# Side-chain replacements in a nanobody against ArdA

The target is the antirestriction protein ArdA from Bifidobacterium.

Target sequence: MHFLGTVIGPETESEVDDALARWDENADVEPYVVEYREDLLERAREWASRRPDVDGSDEDALLGRFALYTGAELDEDGNEVSTTPEDAFYDWYELGGRWSGETADLQGLTVDGLRARAGAYPAVVALLGGIAVSVHGGGYEEEPADLLADCAGCEKVWFVDFHD

Starting nanobody, numbered sequentially rather than by an antibody scheme: AVQLQASGGGFVQPGGSLRLSCAASGFTFSDYNMGWFRQAPGKEREFVSAIIKISGRTYYADSVKGRFTISRDNSKNTVYLQMNSLRAEDTATYYCAAGRLLRYLPDESRSYWGQGTQVTVSS

Co-folded model of the target and the binder:
């Protein structure tokens, strides 16, 4: 599935790769806890309450049985962990891609330059309907126009065809 | 096609030992938590043991702790259950299963279940 994204902040096309690396579904990261044992057990007990074949009173057996159900990775303390970047959303991308006809002369414009184009050409506004990421932000946004309103006018903008 | 083939069951006297194997094919074995279940006639299928895909941490039902050991060999796509100090109450059909596949099973007939192997503990 392809979707258009806006990347804000890289100074050059080659820096777009570095800016996007943190959201790559194919990257592996050090294991991090996504749910502690106590909360995981609470979910497992709720799940077990509707299943007569599951004994919820044996905590270690319950964790193992629930991990078979969910496919979750568990650490040595029984916490649920992940090795995928927390906010990963794509498996590959290319600049422009399917939108190259619409975006080729917009690549690397400053935010001020893009605002000027959006004011003169309403079709440019439609390109802001996807997601946006900024090298200065903590995550991605599903409202690119809101993000662009807060960006410094000198920052550069790149249009990316994401695949997931 | 996905296949789970359990083997190694048989007849054994109380206090004896058996080693079950489950050969897996048709999926990336190292991506799945693996487990063993058992079912005696007239009883619900019950959890026996699980082994986690990356950490290798193991889990056991209280009824088998200290007697059974789960292990896996990802190079052979195989999960094992070493059963020691067997008791009459361990008599059951033993099944292996791949994790995540269990959440899609509305009943016990899914093709990803192990074929089962009979363990009979009798004097």
């Amino acid at each position: 599935m392809h979707f258009l994204g806006t990347v804000i902040g890289p100074e050059t096309e080659s820096e777009v790769d570095d800016a996007l690396a943190r959201w790559d579904e194919n990257a592996d990261v050090e294991p991090y806890v996504v749910e502690y044992r106590e909360d995981l057990l609470e979910r497992a007990r709720e799940w077990a309450s509707r299943r007569p074949d599951v004994d919820g009173s044996d905590e270690d057996a319950l964790l193992g049985r629930f991990a078979l159900y969910t496919g979750a990775e568990l650490d040595e303390d029984g916490n649920e962990v992940s090795t995928t970047p927390e906010d990963a959303f794509y498996d590959w991308y290319e600049l422009g891609g399917r939108w190259s006809g619409e975006t080729a002369d917009l690549q690397g414009l400053t935010v001020d330059g893009l605002r000027a184009r959006a004011g003169a050409y309403p079709a440019v506004v439609a390109l802001l309907g996807g997601i946006a990421v900024s090298v200065h932000g903590g995550g991605y946004e599903e409202e690119p126009a809101d993000l662009l309103a807060d960006c410094a006018g000198c920052e550069k903008v790149w249009f990316v065809d994401f695949h997931d | 096609a996905v296949q789970l083939q359990a083997s190694g069951g048989g007849f054994v006297q109380p206090g004896g030992s058996l080693r079950l194997s489950c050969a897996a094919s048709g999926f990336t074995f190292s991506d799945y938590n693996m487990g063993w279940f058992r079912q005696a006639p007239g009883k619900e299928r019950e959890f026996v043991s699980a082994i986690i895909k990356i950490s290798g941490r193991t889990y056991y039902a209280d009824s088998v702790k200290g007697r059974f050991t789960i292990s896996r060999d990802n190079s052979k796509n195989t999960v094992y259950l070493q059963m020691n100090s067997l008791r009459a109450e361990d008599t059951a059909t033993y099944y292996c299963a791949a994790g995540r596949l269990l959440r899609y099973l509305p009943d016990e007939s899914r093709s990803y279940w192990g074929q089962g192997t009979q363990v009979t503990v009798s004097s």

Every structure and binding outcome here is computed, and none has been measured.

## Y59F

Binder Y59, in CDR2, rests against target D60, L63, G64 and L74, and phenylalanine removes only its hydroxyl. For this binder, Y59F is predicted to be binding-neutral.

F59 touches the same residues, and the backbone of binder Y60 gains a hydrogen bond to target D60. The hydroxyl therefore looks dispensable. The starting design remains the parent sequence, meaning the best design so far, on which the next variant is built.

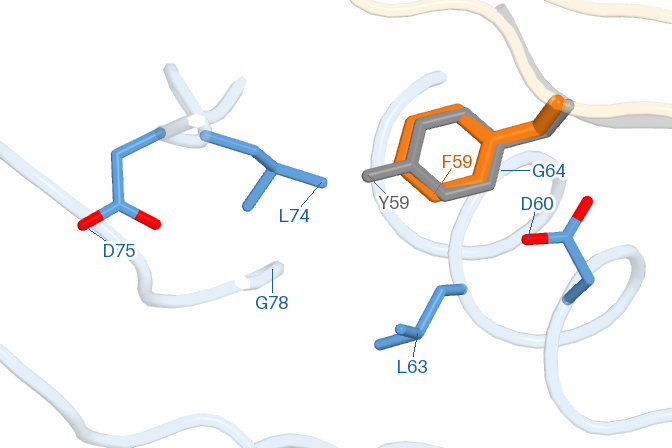
Y59F beside target D60, L63, G64 and L74, with the old side chain gray, the new one orange and target residues blue. Throughout, dashed lines are the polar contacts of just the one model drawn; only those that persist from model to model count as bonds in the text.

## N33E

In CDR1, binder N33 hydrogen-bonds to the backbone of target A67 and A72. Glutamate makes it longer and negatively charged. The predicted effect on binding is strongly unfavorable.

The variant has no reliable placement on the target, so N33 stays. Asparagine can donate hydrogen bonds to backbone carbonyls and glutamate cannot, which may account for the loss.

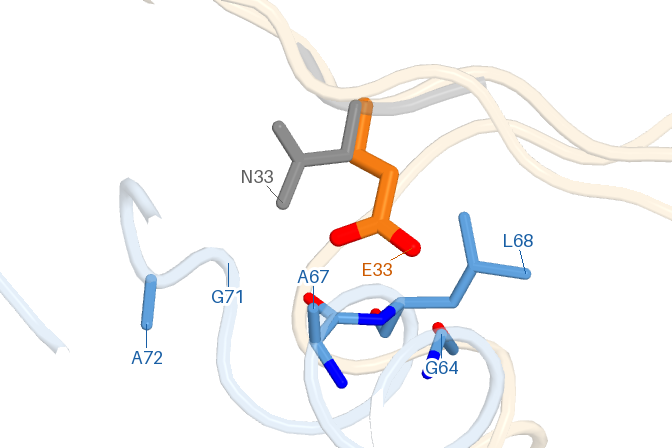
N33E overlaid on the parent's pose, near target A67, L68, G71 and A72.

## L101N

This replacement puts a polar amide at binder L101, a CDR3 residue with no consistent target contact. The variant's modelled grip is far looser than before.

No dependable complex emerges, and the parent's contacts do not explain why. The leucine, which is retained, might help shape CDR3.

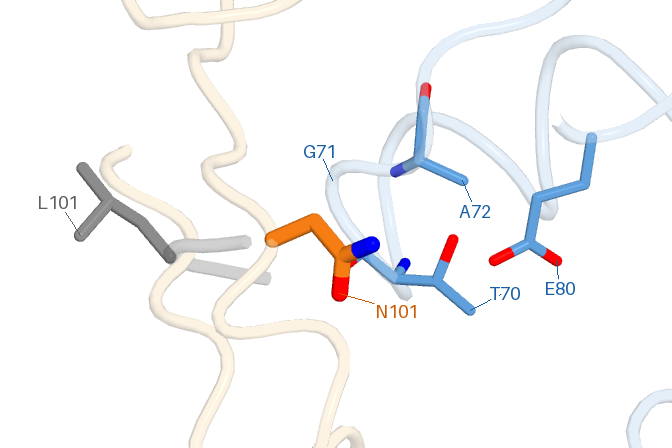
L101N overlaid on the parent's pose, near target T70, G71 and A72.

## N33S

Serine offers a short hydroxyl side chain where binder N33 reaches the backbone of target A67 and A72. When it comes to N33S, predicted binding gets much worse.

The binding geometry becomes uncertain, and the replacement is dropped. Polarity alone seems insufficient, perhaps because serine cannot span the same backbone groups.

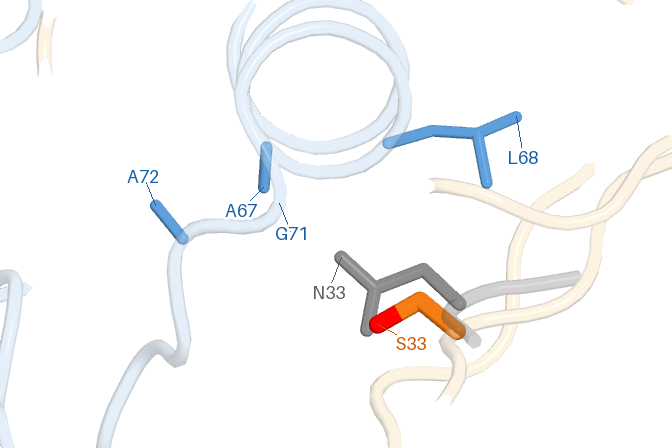
N33S with target A67, L68, G71 and A72.

## N33R

Here binder N33 trades the amide that bonds to target A67 and A72 for a long, positive side chain. N33R is predicted to hinder binding severely.

With no trustworthy pose for the variant, the parent sequence stands. Arginine has hydrogen-bond donors but is probably too large. Taken with glutamate and serine, it suggests that the site needs both the size and the bonding pattern of asparagine.

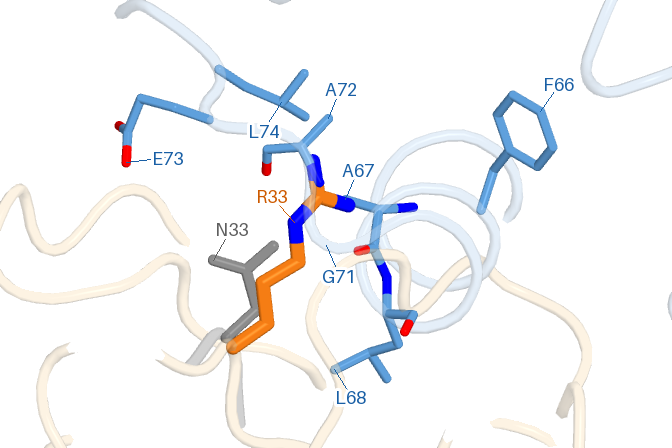
N33R overlaid on the parent's pose, among target A67, L68, A72 and L74.

## Y59L

Leucine keeps binder position 59 hydrophobic while removing the ring that lies on target D60, L63, G64 and L74. The computed effect is highly unfavorable.

The nanobody no longer docks convincingly, so Y59 remains. Since phenylalanine is tolerated, shape is the likely issue: a flat ring can lie close to the target helix at G64, which has no side chain, whereas branched leucine may fit poorly.

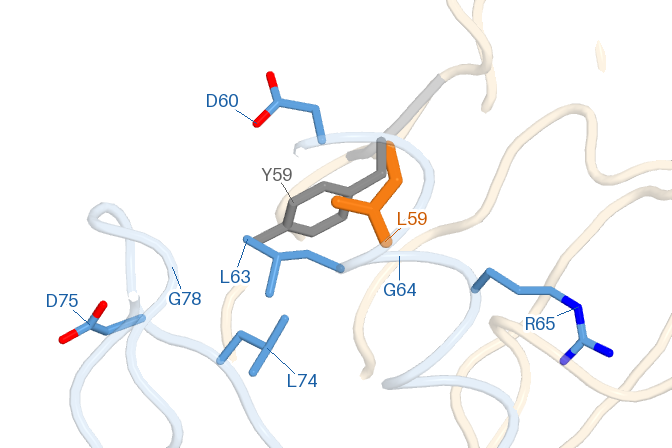
Y59L overlaid on the parent's pose, beside target D60, L63, G64 and L74.

## R57D

Binder R57, in CDR2, leans on target E76 and hydrogen-bonds to its backbone. Aspartate shortens the side chain and reverses its charge. This variant's predicted hold on the target is much weaker.

Its position is too uncertain to read contacts from, and it is set aside. A carboxylate next to target D75 and E76 would plausibly be repelled.

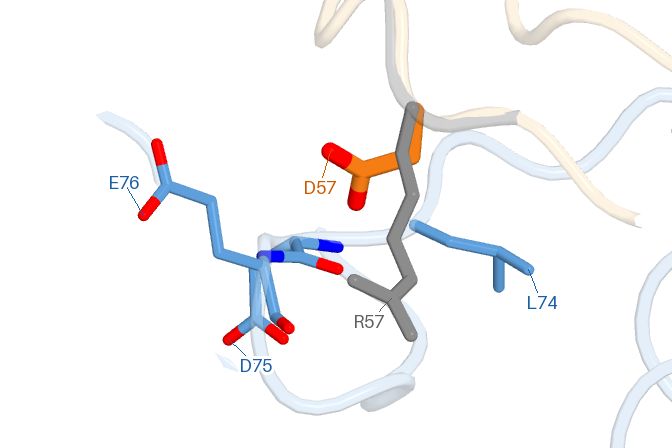
R57D overlaid on the parent's pose, next to target L74, D75 and E76.

## R103G

Binder R103, in CDR3, touches target Y69, and glycine removes its side chain altogether. With R103G, modelled binding gets better.

G103 makes no lasting contact, and binder L102 also loses its contact with target L68, so the contacts do not explain the gain. Glycine may let the loop relax, or spare it from accommodating a bulky arginine. R103G joins the parent sequence.

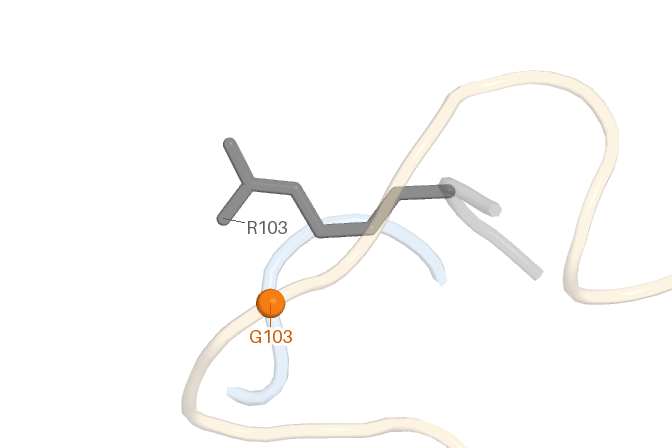
R103G with the old binder overlaid on the new pose and no target residue close enough to draw.

## Y59Q

On the R103G background, glutamine replaces the binder Y59 ring that covers target D60, L63, G64 and L74. For this binder, Y59Q is expected to hinder binding greatly.

No well-defined complex is predicted, and the replacement is discarded. A flexible polar chain probably lacks the broad packing face of a ring.

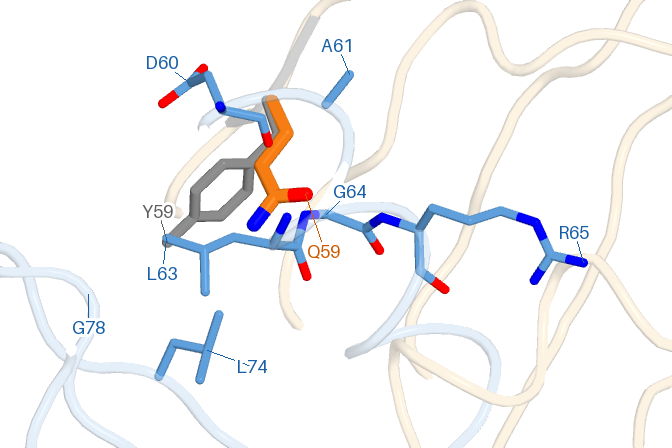
Y59Q overlaid on the parent's pose, near target D60, L63, G64 and L74.

## Y59F on the R103G background

Binder Y59, still against target D60, L63, G64 and L74, again loses its hydroxyl. This time the predicted effect is favorable.

As before, F59 keeps those neighbors and the binder Y60 backbone gains a hydrogen bond to target D60. These changes cannot explain why the result differs from the earlier neutral one, though the altered CDR3 may matter. The parent sequence now carries Y59F+R103G.

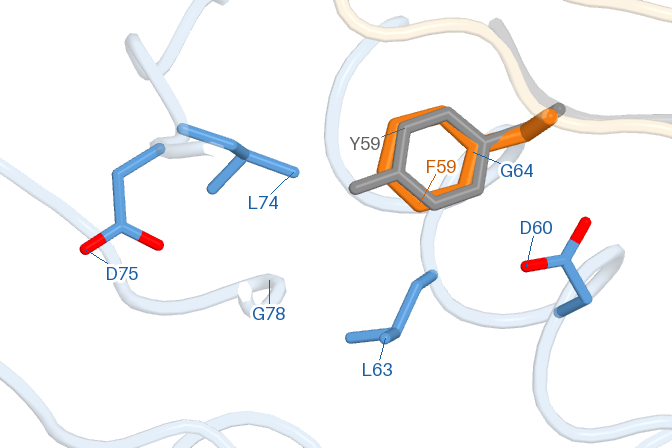
Y59F on the R103G background, with target D60, L63, G64 and L74.

## S55R

Binder S55, in CDR2, hydrogen-bonds to target E73 through its backbone and its hydroxyl, and also to the backbone of target L74. Arginine brings a positive charge to this acidic loop. The S55R variant's computed grip is far looser.

R55 keeps the backbone bond to target E73 and lies against E73 and D75, but the hydroxyl's bonds are gone and no salt bridge appears. Opposite charge apparently cannot substitute for a small, well-placed hydroxyl, so S55 stays.

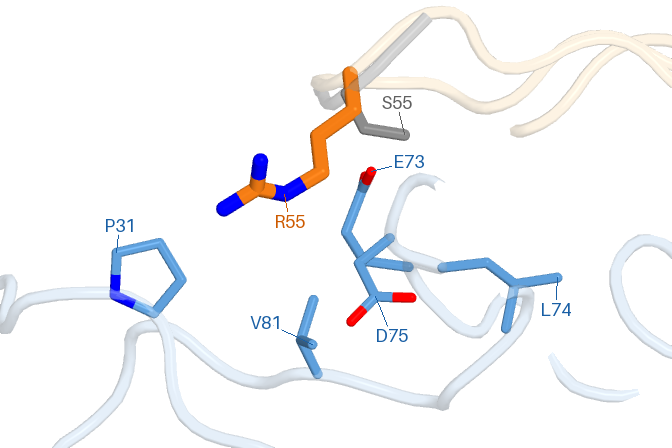
S55R beside target E73, L74 and D75.

## F59M

Methionine puts a flexible hydrophobic chain where binder F59 meets target D60, L63, G64 and L74. When it comes to F59M, predicted binding gets much worse.

The variant cannot be placed reliably, and F59 is kept. Leucine, glutamine and methionine now all point to a need for an aromatic ring here.

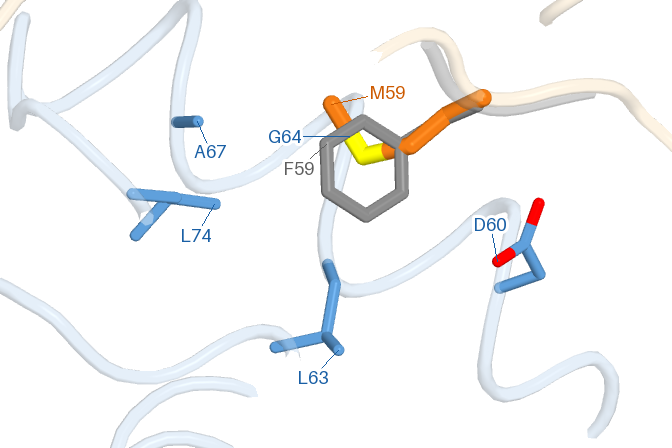
F59M overlaid on the parent's pose, with target D60, L63, G64 and L74.

## L105N

Binder L105, in CDR3, has no persistent target contact in this parent, and asparagine makes it polar. L105N is predicted to be binding-neutral.

N105 finds no steady partner either, which is probably why the change matters little. The parent sequence keeps L105.

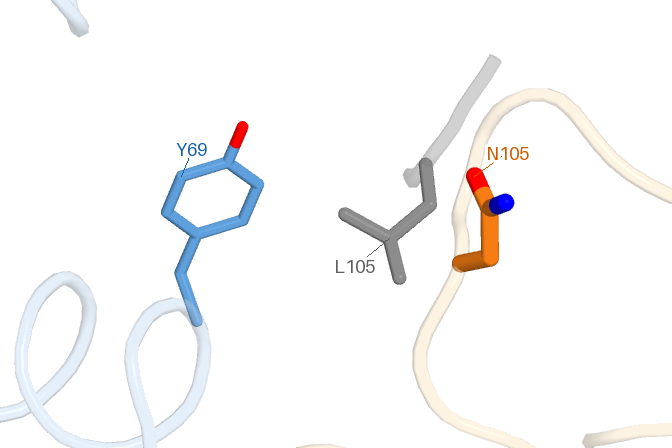
L105N near target Y69.

## R57T

In the current parent, binder R57 forms a salt bridge with target D60, besides touching target E76 and bonding to its backbone. Threonine is short and uncharged. Its modelled effect on binding is favorable.

T57 gives up the salt bridge, keeps a hydrogen bond to the target E76 backbone and nestles against D75 and E76. Positive charge thus seems unnecessary, and the trouble with aspartate more likely lies in its negative charge. Threonine may also be easier to hold in place than flexible arginine. The parent sequence becomes R57T+Y59F+R103G.

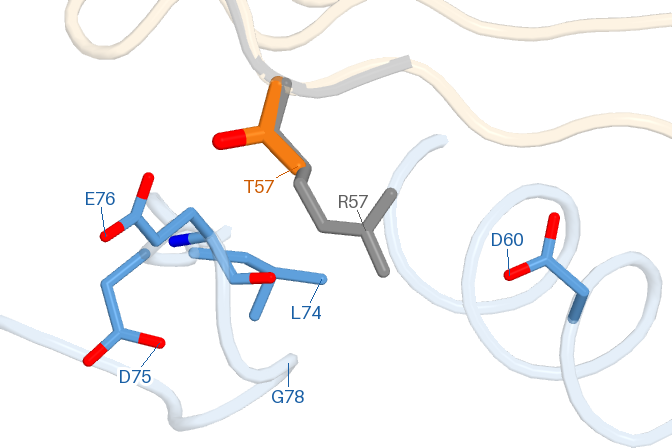
R57T with target D60, D75 and E76.

## L105Q

In this new parent, binder L105 does rest on target L68 and Y69. Glutamine swaps its hydrophobic tip for an amide. The variant's predicted grip is no tighter or looser than before.

Q105 has no consistent target contact, suggesting that the leucine's packing contributes little. The replacement is not carried forward.

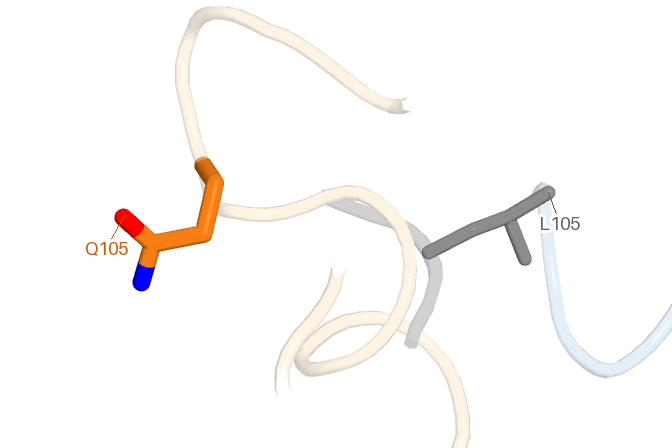
L105Q with the old binder overlaid on the new pose and no target residue near enough to show.

## I52V

Binder I52, in CDR2, sits against target E73 and L74, and valine trims it by one carbon. With I52V, computed binding stays about where it was.

V52 reaches the same residues, while binder K53 exchanges its packing against target E73 for a backbone hydrogen bond to it. Either branched side chain seems adequate, and I52 remains in the parent sequence.

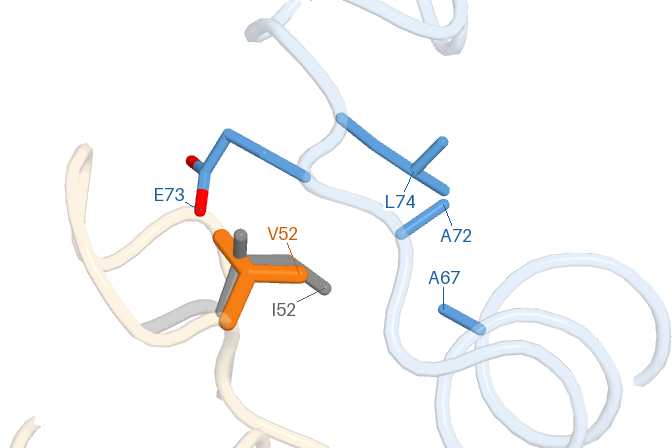
I52V beside target A67, A72, E73 and L74.

## I54N

Binder I54, also in CDR2, lies against target E73 and hydrogen-bonds to it through its own backbone. Asparagine is similar in size but polar. For this binder, I54N is predicted to hinder binding sharply.

N54 still touches target E73, but bonds to it through the side chain instead. Binder S55 loses its backbone and side-chain bonds to E73, and binder Y60 loses its bond to target D60, although binder T57 gains one to the target D75 backbone. The new amide may disturb the way the loop cradles E73. I54 is retained.

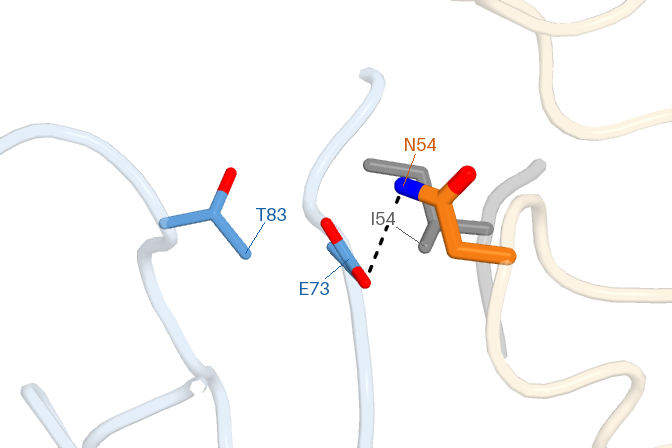
I54N with target E73 and T83.

## S55D

Aspartate puts a carboxylate at binder S55, whose hydroxyl bonds to target E73 and the L74 backbone. The predicted effect is strongly unfavorable.

No credible pose results, and the parent sequence is unchanged. Like arginine, aspartate removes the hydroxyl, and it probably repels target E73 as well.

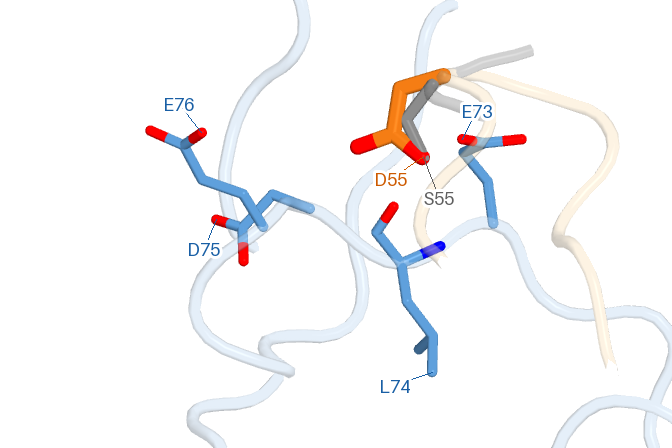
S55D overlaid on the parent's pose, near target E73, L74, D75 and E76.

## R57T+Y59F+R103G

The best design overall carries R57T+Y59F+R103G. It is predicted to bind far better than the starting nanobody, and its interface is modelled with confidence.

Final sequence: AVQLQASGGGFVQPGGSLRLSCAASGFTFSDYNMGWFRQAPGKEREFVSAIIKISGTTFYADSVKGRFTISRDNSKNTVYLQMNSLRAEDTATYYCAAGRLLGYLPDESRSYWGQGTQVTVSS

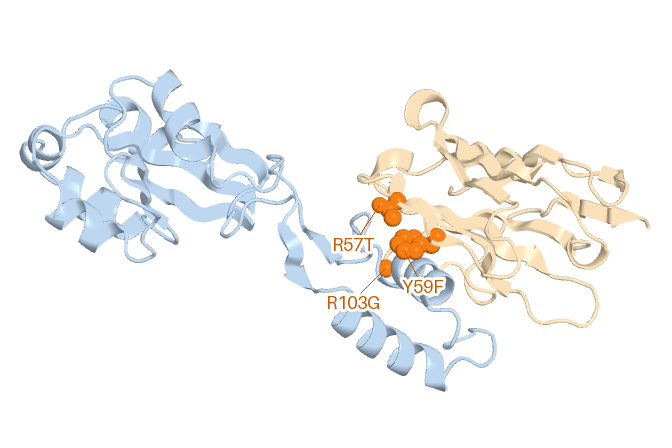
The whole final complex, with the target pale blue, the binder pale orange and the replacements R57T+Y59F+R103G as orange spheres.

## What ArdA wants from a binder

The predictions favor a binder that covers the target's helical stretch from D60 to T70 and hydrogen-bonds to the following loop, G71 to E76. Over the helix, they call for an aromatic ring at binder position 59, where phenylalanine matches or beats tyrosine. Binder F37, F47 and A50 also pack around target L68, R100 bonds to its backbone, and binder K65 forms a salt bridge with target D60, but no variant tests these positions.

Along the loop, precise hydrogen bonding appears to count for more than opposite charge. The favored binder residues are asparagine at 33 for the target A67 and A72 backbone, isoleucine at 54 and serine at 55 around target E73, and compact, neutral threonine at 57 against target D75 and E76. Binder position 52 accepts isoleucine or valine. In CDR3, glycine is preferred to arginine at 103, and 105 tolerates polar amides.

The predictions argue against acidic residues at binder positions 33, 55 and 57, arginine at 33 or 55, serine at 33, and non-aromatic side chains at 59. They also disfavor asparagine in place of binder I54 or L101, even though L101 has no steady contact with the target.